The target is a YlbF family regulator from a Bacillota bacterium.

Target sequence: MRVYEKARELVEALKQEEIYSEFVKWQGQVFAAPRLKGMLLELRRHEFELHRQQLKGKEVCEEEKDNLRRLYETARQDDVINRYLDAEYRFSRMMLDIQKIINDAVPVKRPKN

Starting binder sequence: MSKDETALNMYFFFRFFRKYKKQLISNGKEKGKPLSKEELAALKAIEVAMAKAVEDEFKKYLQ

Modelled complex:
């Protein structure tokens, strides 16, 4: 089908983006270093726990928010982690922007599309 | 892929889904067609299921 051909062309265009290559580069550096991967895991585990409490309807207190902020500040002192977090954010943003273009042009209400 | 890399990847998709859900809600309000209670409940059910999977992966890492 022609739509799948265009989707493959979109993927090729996406792979040409500096946002994509930067994300792959910094993710690879973090995942290849056990110490950095461990630091990222601890950050993400705390962040996930906060989101899990919010999902259960629990109000997150200022102390918990401040603790997460400090964890981010500490993690970002490492140059590779800092660059990874920026790259991940930009990559996520680009993917959400693509999804919005599709949703605006083809307004089909689906939970995951 | 190692257990810790799997947990990080699953958490990435969980974060992405949460942002996608917010985008759907915002888009519905912008167009004057807010999501129904049933649609919001379905999105929350998916989020809960993803959170359970992420929780299980983090538990494997902590063991």
């Amino acid at each position: 089908m022609r739509v799948y051909e265009k989707a493959r062309e979109l993927v090729e265009a996406l792979k040409q983006e500096e946002i994509y290559s930067e994300f792959v580069k910094w993710q690879g550096q973090v995942f290849a270093a056990p110490r950095l991967k461990g630091m990222l895991l601890e950050l993400r585990r705390h962040e996930f726990e906060l989101h899990r409490q919010q999902l259960k309807g629990k109000e997150v207190c200022e102390e918990e928010k401040d603790n997460l902020r400090r964890l981010y500040e500490t993690a970002r002192q490492d140059d590779v982690i800092n660059r990874y977090l920026d790259a991940e954010y930009r990559f996520s943003r680009m993917m959400l922007d693509i999804q919005k273009i599709i949703n605006d042009a083809v307004p089909v209400k689906r939970p995951k599309n | 892929m190692s257990k810790d890399e799997t947990a990080l990847n699953m958490y990435f998709f969980f974060r992405f889904f949460r942002k996608y859900k917010k985008q759907l809600i915002s888009n519905g309000k912008e167009k004057g067609k807010p999501l129904s209670k049933e649609e919001l409940a379905a999105l929350k059910a998916i989020e809960v299921a993803m959170a359970k999977a992420v929780e299980d992966e983090f538990k494997k890492y902590l063991q």

All structures and binding effects described here come from computation, with none measured in the laboratory.

## Trial 1: positions 8 and 11

The first mutations are p.Leu8Trp and p.Tyr11Leu, in the binder's first helix. Leu8 rests against target Phe31, Leu40, Leu41 and Arg44. Tyr11 lies against target Arg44, Glu47, Phe48 and His51, hydrogen bonding to the glutamate and histidine.

The pair is predicted to be deleterious. Trp8 loses target Arg44, and Leu11 keeps only Phe48. Leucine probably cannot cover the surface a flat ring does, although tryptophan's bulk may also contribute.

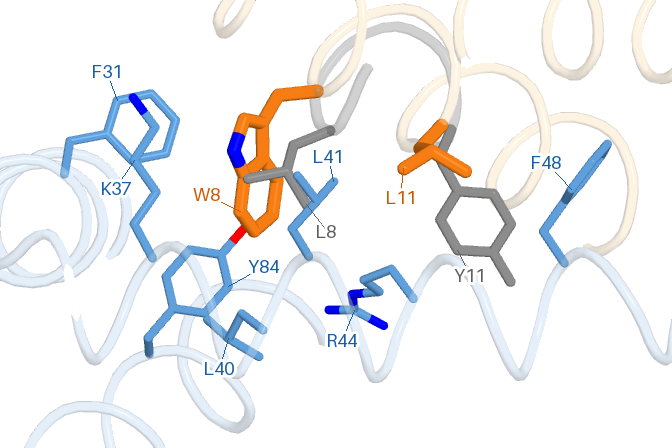
p.Leu8Trp and p.Tyr11Leu, with old side chains gray, new ones orange and target residues, including Phe31, Leu41, Arg44 and Phe48, blue. Each close-up shows one of several predicted models, with close polar atoms joined by dashes; the discussion ignores those that don't recur across predictions.

## Trial 2: positions 20 and 47

With p.Tyr20Thr and p.Glu47Asp, two side chains shorten. Tyr20 contacts target Gln99, while binder Glu47, in the second helix, contacts target Leu55.

The modelled interaction gets weaker. Thr20 only grazes the target, and although Asp47 still meets target Leu55, binder Lys44 and Val48 no longer do. Lost reach is a plausible cause.

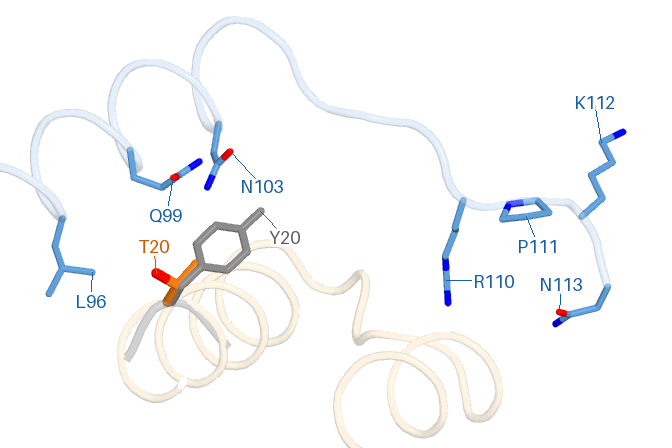
p.Tyr20Thr near target Leu96, Gln99 and Asn103.

## Trial 3: positions 4 and 5

Two acids trade places in p.Asp4Glu and p.Glu5Asp. Both originals form salt bridges with target Lys37; Asp4 also touches target Leu41, and Glu5 touches Phe31.

The exchange is predicted to be neutral. Glu4 lacks the salt bridge, but Asp5 keeps one, which may be enough to satisfy the lysine.

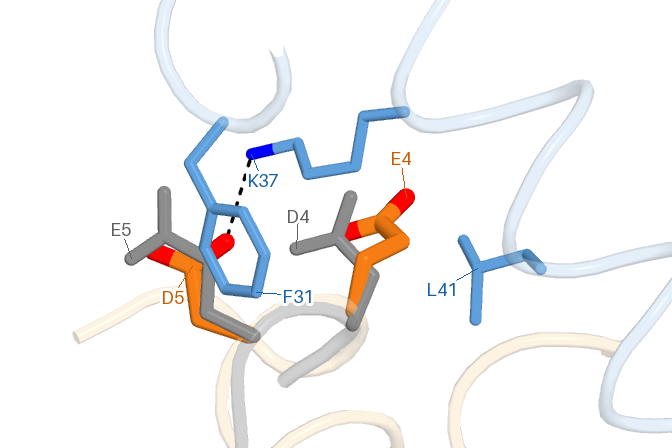
p.Asp4Glu and p.Glu5Asp beside target Phe31, Lys37 and Leu41.

## Trial 4: positions 11, 13 and 33

This trial combines p.Tyr11Phe, p.Phe13Asp and p.Lys33Arg. Tyr11 hydrogen bonds to target Glu47 and His51, whereas Phe13 and the loop residue Lys33 have no stable partner on the target.

The result is a predicted gain, and this variant becomes the parent sequence. Phe11 still lies against target Arg44, Glu47 and Phe48, suggesting that the ring matters more than the hydroxyl. Asp13 makes no lasting contact, and Arg33 brushes target Pro107. No single mutation can be credited.

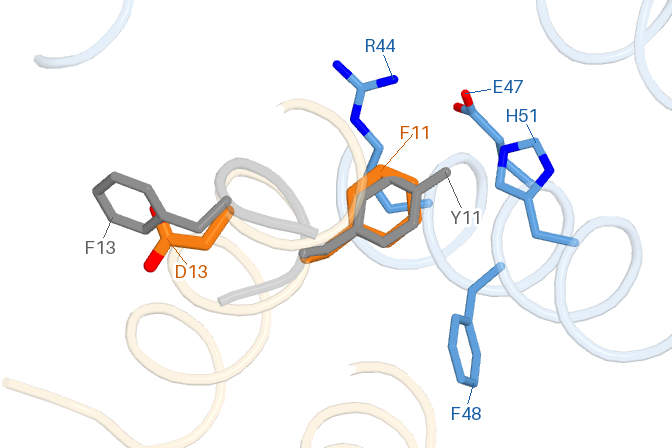
p.Tyr11Phe and p.Phe13Asp, with target Arg44, Glu47, Phe48 and His51.

## Trial 5: positions 47 and 61

The second helix receives p.Glu47Ile and p.Tyr61Arg. Binder Glu47 sits against target Leu55, and Tyr61 against target Leu41.

Together they are predicted to be severely damaging, and the binder can no longer be placed reliably. A positive charge beside a leucine may be unfavorable, but there are no dependable contacts to test that idea.

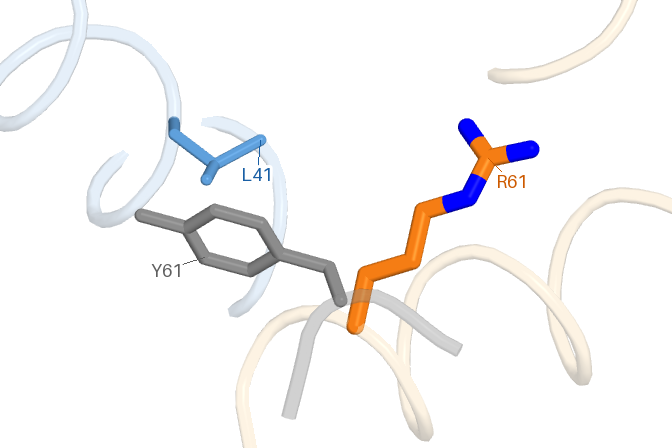
p.Tyr61Arg near target Leu41, with the variant overlaid on the parent's pose.

## Trial 6: positions 2, 11 and 55

Here the mutations are p.Ser2Gly, p.Phe11Arg and p.Glu55Leu. Ser2 skims target Lys37, and Phe11 covers target Arg44, Glu47 and Phe48. Glu55 touches target Phe48 and pairs with Arg52.

A large predicted loss follows, with no trustworthy binding arrangement. Arg11 would put a positive charge near target Arg44, and Leu55 in the binder cannot form a salt bridge; either could contribute.

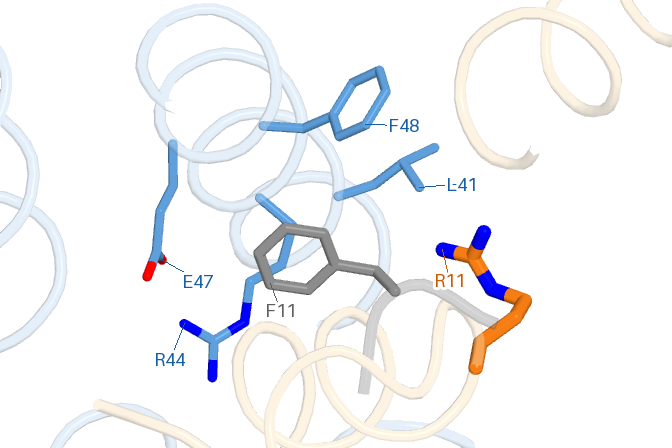
p.Phe11Arg overlaid on the parent's pose, with target Leu41, Arg44, Glu47 and Phe48.

## Trial 7: positions 11 and 47

The mutation p.Phe11Tyr restores a hydroxyl to the ring lying on target Arg44, Glu47 and Phe48. Alongside it, p.Glu47Gln removes a charge beside target Leu55.

Both together are predicted to be tolerated, and the parent sequence stays. Tyr11 regains a hydrogen bond to target Glu47, and Gln47 maintains the Leu55 contact. That bond may add little because polar groups must give up water to pair.

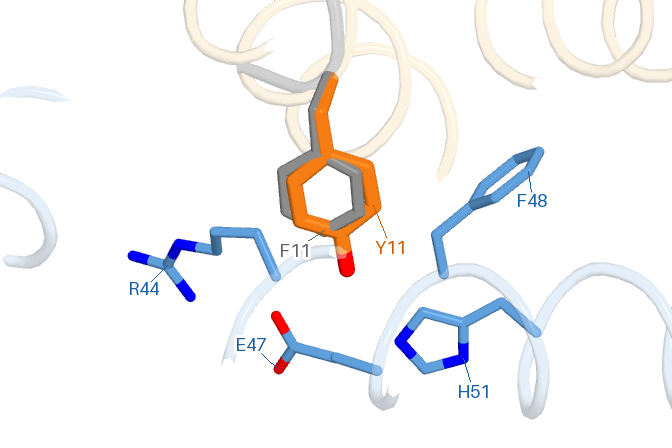
p.Phe11Tyr among target Arg44, Glu47, Phe48 and His51.

## Trial 8: positions 51 and 58

Tryptophans enter the second helix through p.Ala51Trp and p.Phe58Trp. Both original residues touch target Phe48, and Phe58 also meets Arg45.

The variant is inferior by the score. Trp51 extends to target Arg52 and Leu55, but Trp58 exchanges Phe48 for Leu41, and contacts along the first helix shift. The larger rings may disturb an already close fit.

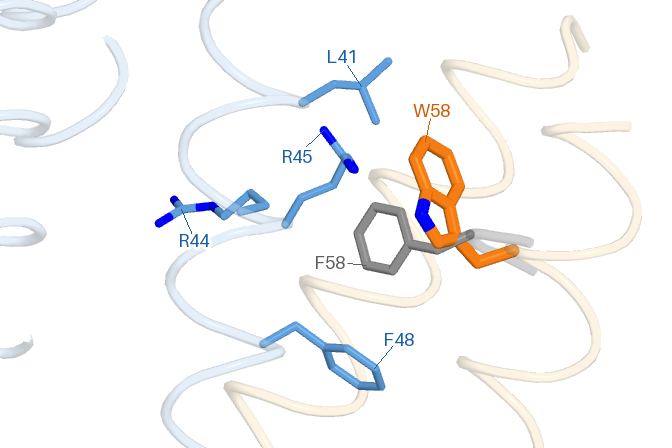
p.Phe58Trp with target Leu41, Arg44, Arg45 and Phe48.

## Trial 9: positions 11, 16 and 39

Next come p.Phe11His, p.Phe16Ala and p.Glu39Asp. Phe11 occupies its site by target Phe48, Phe16 covers target Ser92, Met95 and Leu96, and Glu39 forms a salt bridge with target Arg110.

The modelled interaction gets much weaker, and its geometry becomes uncertain. Making one phenylalanine polar and truncating another probably removes too much hydrophobic surface, though their shares cannot be separated.

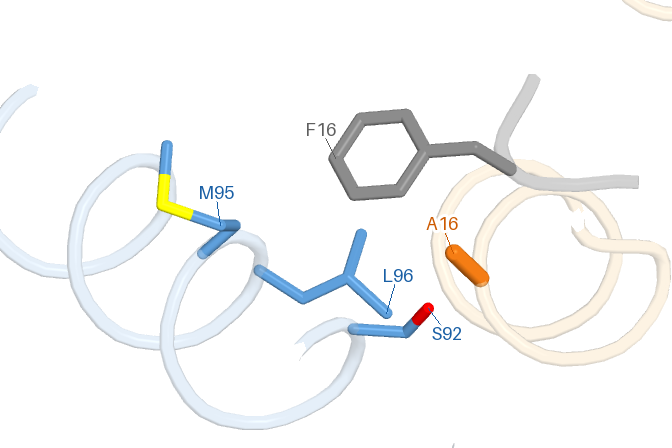
p.Phe16Ala overlaid on the parent's pose, beside target Ser92, Met95 and Leu96.

## Trial 10: positions 4 and 27

This time p.Asp4Glu is paired with p.Asn27Ser. Asp4 contacts target Leu41 and pairs with Lys37, while Asn27 hydrogen bonds to target Lys100 and Asp104.

The combination is predicted to be beneficial and is carried forward as the parent sequence. Glu4 keeps the salt bridge, and Ser27 keeps the bond to target Asp104. Binder Phe11 gains target His51 and Arg18 gains Leu55, so a small change in seating may explain more than either side chain does.

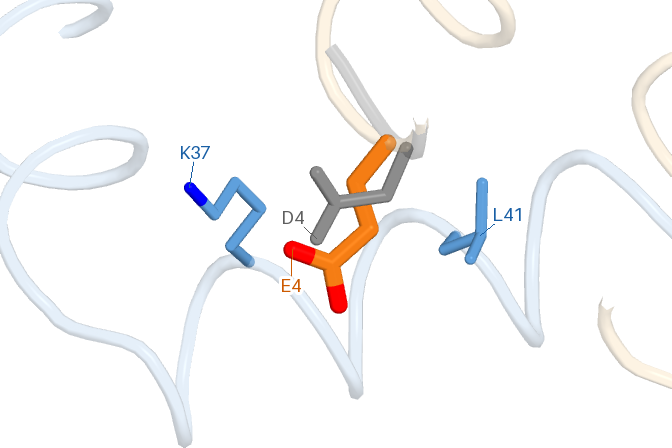
p.Asp4Glu beside target Lys37 and Leu41.

## Trial 11: positions 18, 31 and 55

The mutations are p.Arg18Val, p.Lys31Arg and p.Glu55Asp. Arg18 hydrogen bonds to target His51 and Gln54 and touches Leu55. Lys31 pairs with target Asp104 and bonds to the Asn103 backbone, while Glu55 rests on target Phe48.

This set is predicted to be damaging. Val18 retains only a nonpolar contact with target His51, and Arg31 disengages. Asp55 pairs with target Arg52 but also approaches the like-charged Glu49. The lost hydrogen bonds probably outweigh the new pairings.

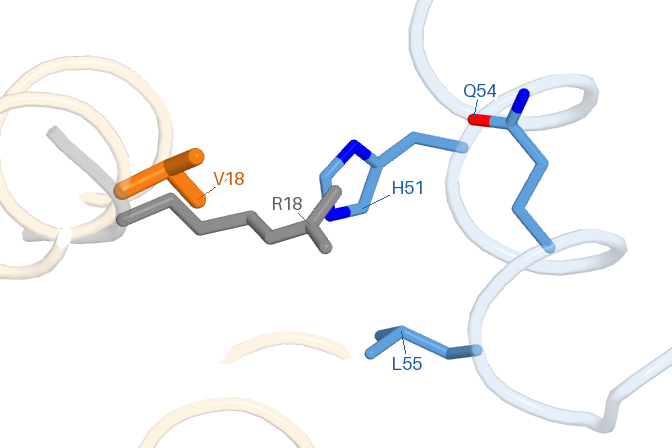
p.Arg18Val with target His51, Gln54 and Leu55.

## Trial 12: positions 16, 31 and 58

Now p.Lys31Arg accompanies p.Phe16Lys and p.Phe58Tyr. Lys31 engages target Asn103 and Asp104, Phe16 covers target Met95 and Leu96, and Phe58 spans target Leu41, Arg44, Arg45 and Phe48.

The outcome is a predicted loss. Lys16 has no stable contact, Tyr58 keeps only target Arg45, and Arg31 keeps only the salt bridge. Both phenylalanine sites appear to prefer a nonpolar ring.

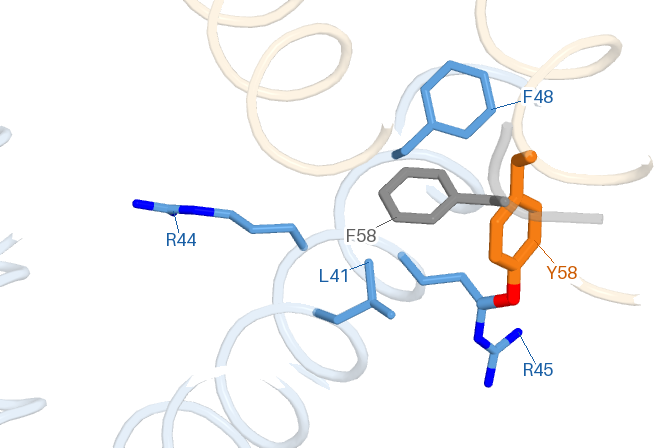
p.Phe58Tyr among target Leu41, Arg44, Arg45 and Phe48.

## Trial 13: positions 20 and 44

This trial tests p.Tyr20Asn and p.Lys44Thr. Tyr20 lies on target Gln99; Lys44 touches target Leu55 and hydrogen bonds to its backbone.

Predicted binding is essentially unchanged, so neither is kept. Asn20 makes only glancing contacts and Thr44 has no steady ones, while binder Leu24 and Glu39 pick up target Asn103 and Arg110. The original contacts seem replaceable, which cautions against blaming position 20 alone in trial 2.

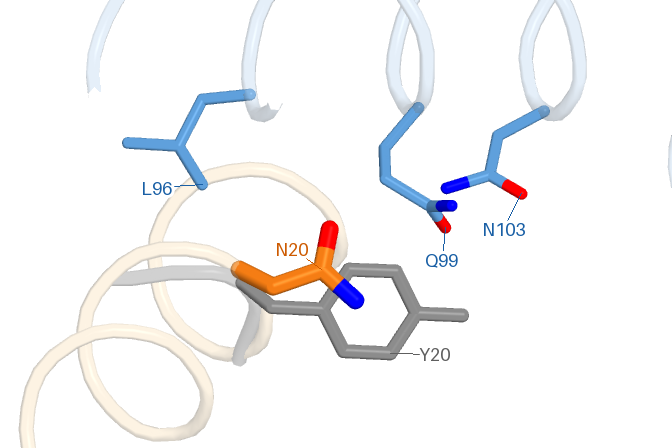
p.Tyr20Asn near target Leu96, Gln99 and Asn103.

## Trial 14: positions 18 and 47

With p.Arg18Gln and p.Glu47Arg, an arginine leaves one helix and appears on the other. Arg18 reaches target His51, Gln54 and Leu55, and binder Glu47 also touches Leu55.

The modelled interaction weakens. Arg47 preserves its contact, but Gln18 has no consistent partner. As with valine in trial 11, the shorter side chain apparently cannot replace arginine's reach and hydrogen bonding.

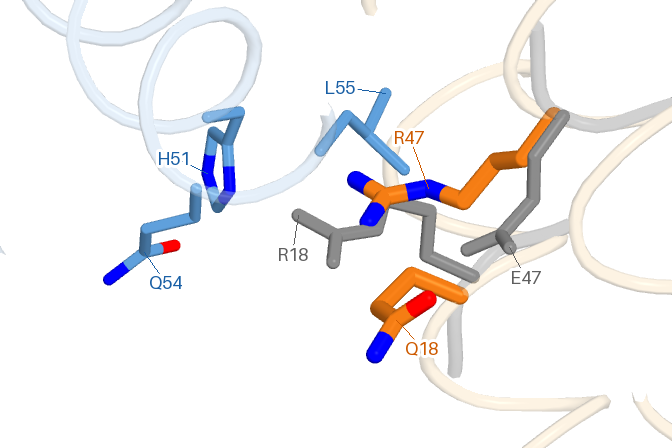
p.Arg18Gln and p.Glu47Arg with target His51, Gln54 and Leu55.

## Trial 15: positions 44 and 61

The second helix takes p.Lys44His and p.Tyr61Ala. Lys44 contacts target Leu55 and bonds to its backbone, and Tyr61 leans on target Leu41.

The pair is predicted to be advantageous, giving a new parent sequence. His44 and Ala61 both still touch their leucines, though the Leu55 backbone bond is gone, and binder Lys31 gains a bond to the backbone of target Asp104. These contacts do not clearly explain the gain.

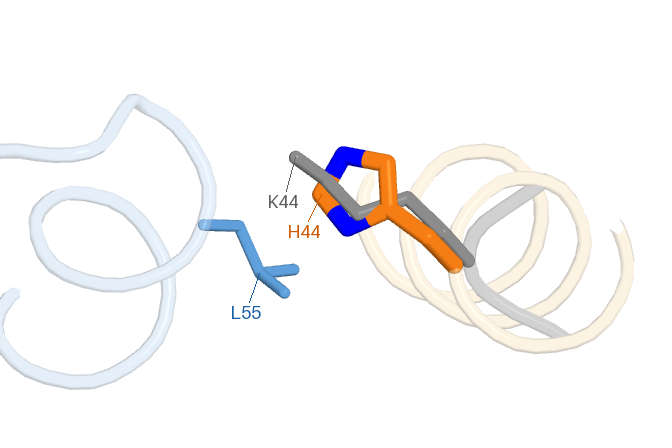
p.Lys44His beside target Leu55.

## Trial 16: positions 44, 54 and 61

The reversion p.His44Lys joins p.Val54Ile and p.Ala61His. The original residues touch target Leu55, Phe48 and Leu41, respectively.

By the score, this variant is inferior. Lys44 recovers its backbone bond and Ile54 stays on target Phe48, but His61 loses Leu41. A small nonpolar residue may suit position 61 better, although the other two mutations could be responsible.

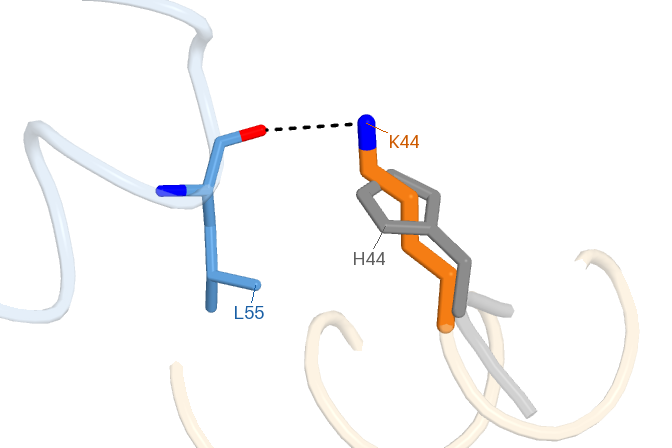
p.His44Lys beside target Leu55.

## Trial 17: positions 19 and 46

Here p.Lys19Gln is combined with p.Ile46Thr. Lys19 lies against target Leu96, and Ile46 has no regular target contact.

The change is predicted to be neutral and is not adopted. Gln19 still touches target Leu96, suggesting that this contact needs no charge, and Thr46 remains uninvolved.

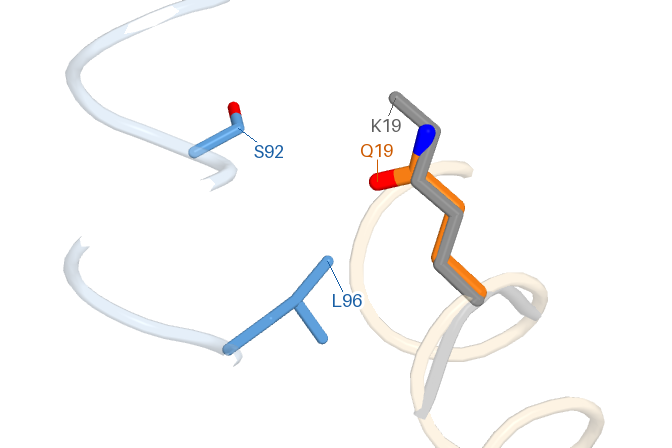
p.Lys19Gln near target Ser92 and Leu96.

## Trial 18: positions 34, 47 and 61

The mutations are p.Pro34Val, p.Glu47Lys and p.Ala61Ser. Pro34 sits in the binder's loop without a steady target partner; binder Glu47 touches target Leu55, and Ala61 touches target Leu41.

They are predicted to be strongly deleterious, leaving no credible placement. Removing proline may loosen the loop between the helices, but the charge reversal or the polar serine could also matter.

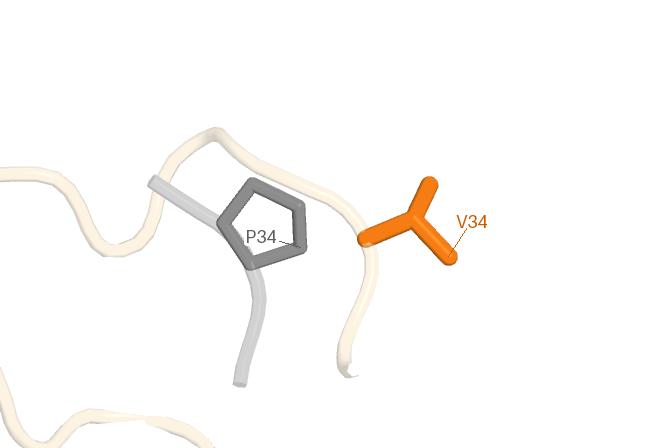
p.Pro34Val overlaid on the parent's pose, with no target residue near enough to draw.

## Trial 19: positions 11, 19 and 59

This trial brings together p.Phe11Tyr, p.Lys19Met and p.Lys59Glu. Phe11 contacts target Arg44, Glu47, Phe48 and His51, Lys19 touches target Leu96, and Lys59 has no stable target contact.

The modelled interaction gets weaker. Tyr11 bonds to target Glu47 but loses His51, Met19 adds target Tyr89 and Ser92, and Glu59 stays unengaged. Binder Ser27 and Lys31 lose hydrogen bonds to target Asp104, which may offset the added packing.

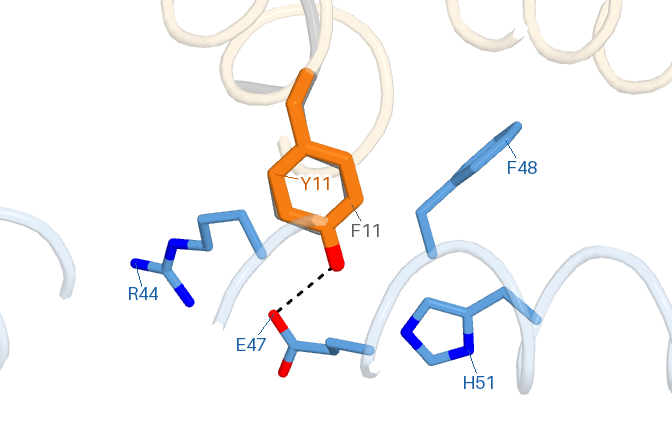
p.Phe11Tyr with target Arg44, Glu47, Phe48 and His51.

## What the target wants from a binder

The best design is the parent sequence from trial 15, carrying p.Asp4Glu, p.Tyr11Phe, p.Phe13Asp, p.Asn27Ser, p.Lys33Arg, p.Lys44His and p.Tyr61Ala. It is far superior to the start by the score, and its interface is predicted with confidence.

Final sequence: MSKEETALNMFFDFRFFRKYKKQLISSGKEKGRPLSKEELAALHAIEVAMAKAVEDEFKKALQ

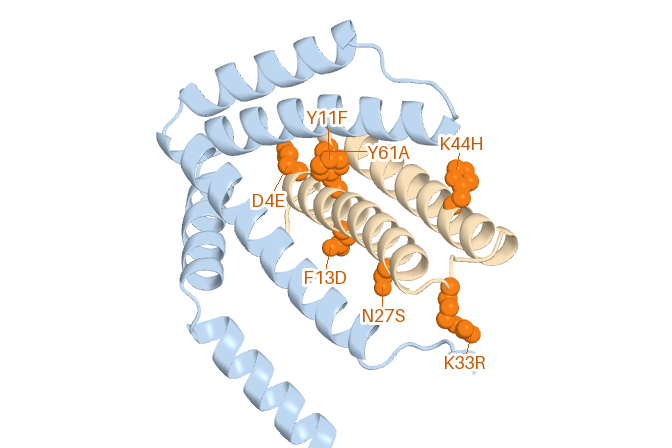
The final complex, with the target pale blue, the binder pale orange and side chains that differ from the start as orange spheres.

The predictions favor a hydrophobic center. Binder Phe11, Phe14 and Phe58 surround target Phe48, with compact Ala51 and Val54 alongside. Leu8 fits against target Phe31, Leu40 and Leu41, Phe12 meets target Phe91, and Phe16 covers target Met95 and Leu96. Position 11 appears to need a six-membered ring, with a hydroxyl bringing no evident benefit.

Around this center, the models favor acids at binder positions 4 and 5 near target Lys37, and a long hydrogen-bond donor, Arg18, for target His51 and Gln54. Binder Arg15 pairs with target Glu47 and Glu88, while Ser27 and Lys31 hold target Asp104. His44 and Ala61 suit the target's Leu55 and Leu41, and positions 19 and 20 seem more permissive.

Because mutations were always tested in groups, the warnings are inferences. The predictions argue against shrinking or charging Phe11 and Phe16, enlarging Leu8, Ala51 or Phe58, shortening Arg18, and placing polar residues at position 61 or positive ones at position 47.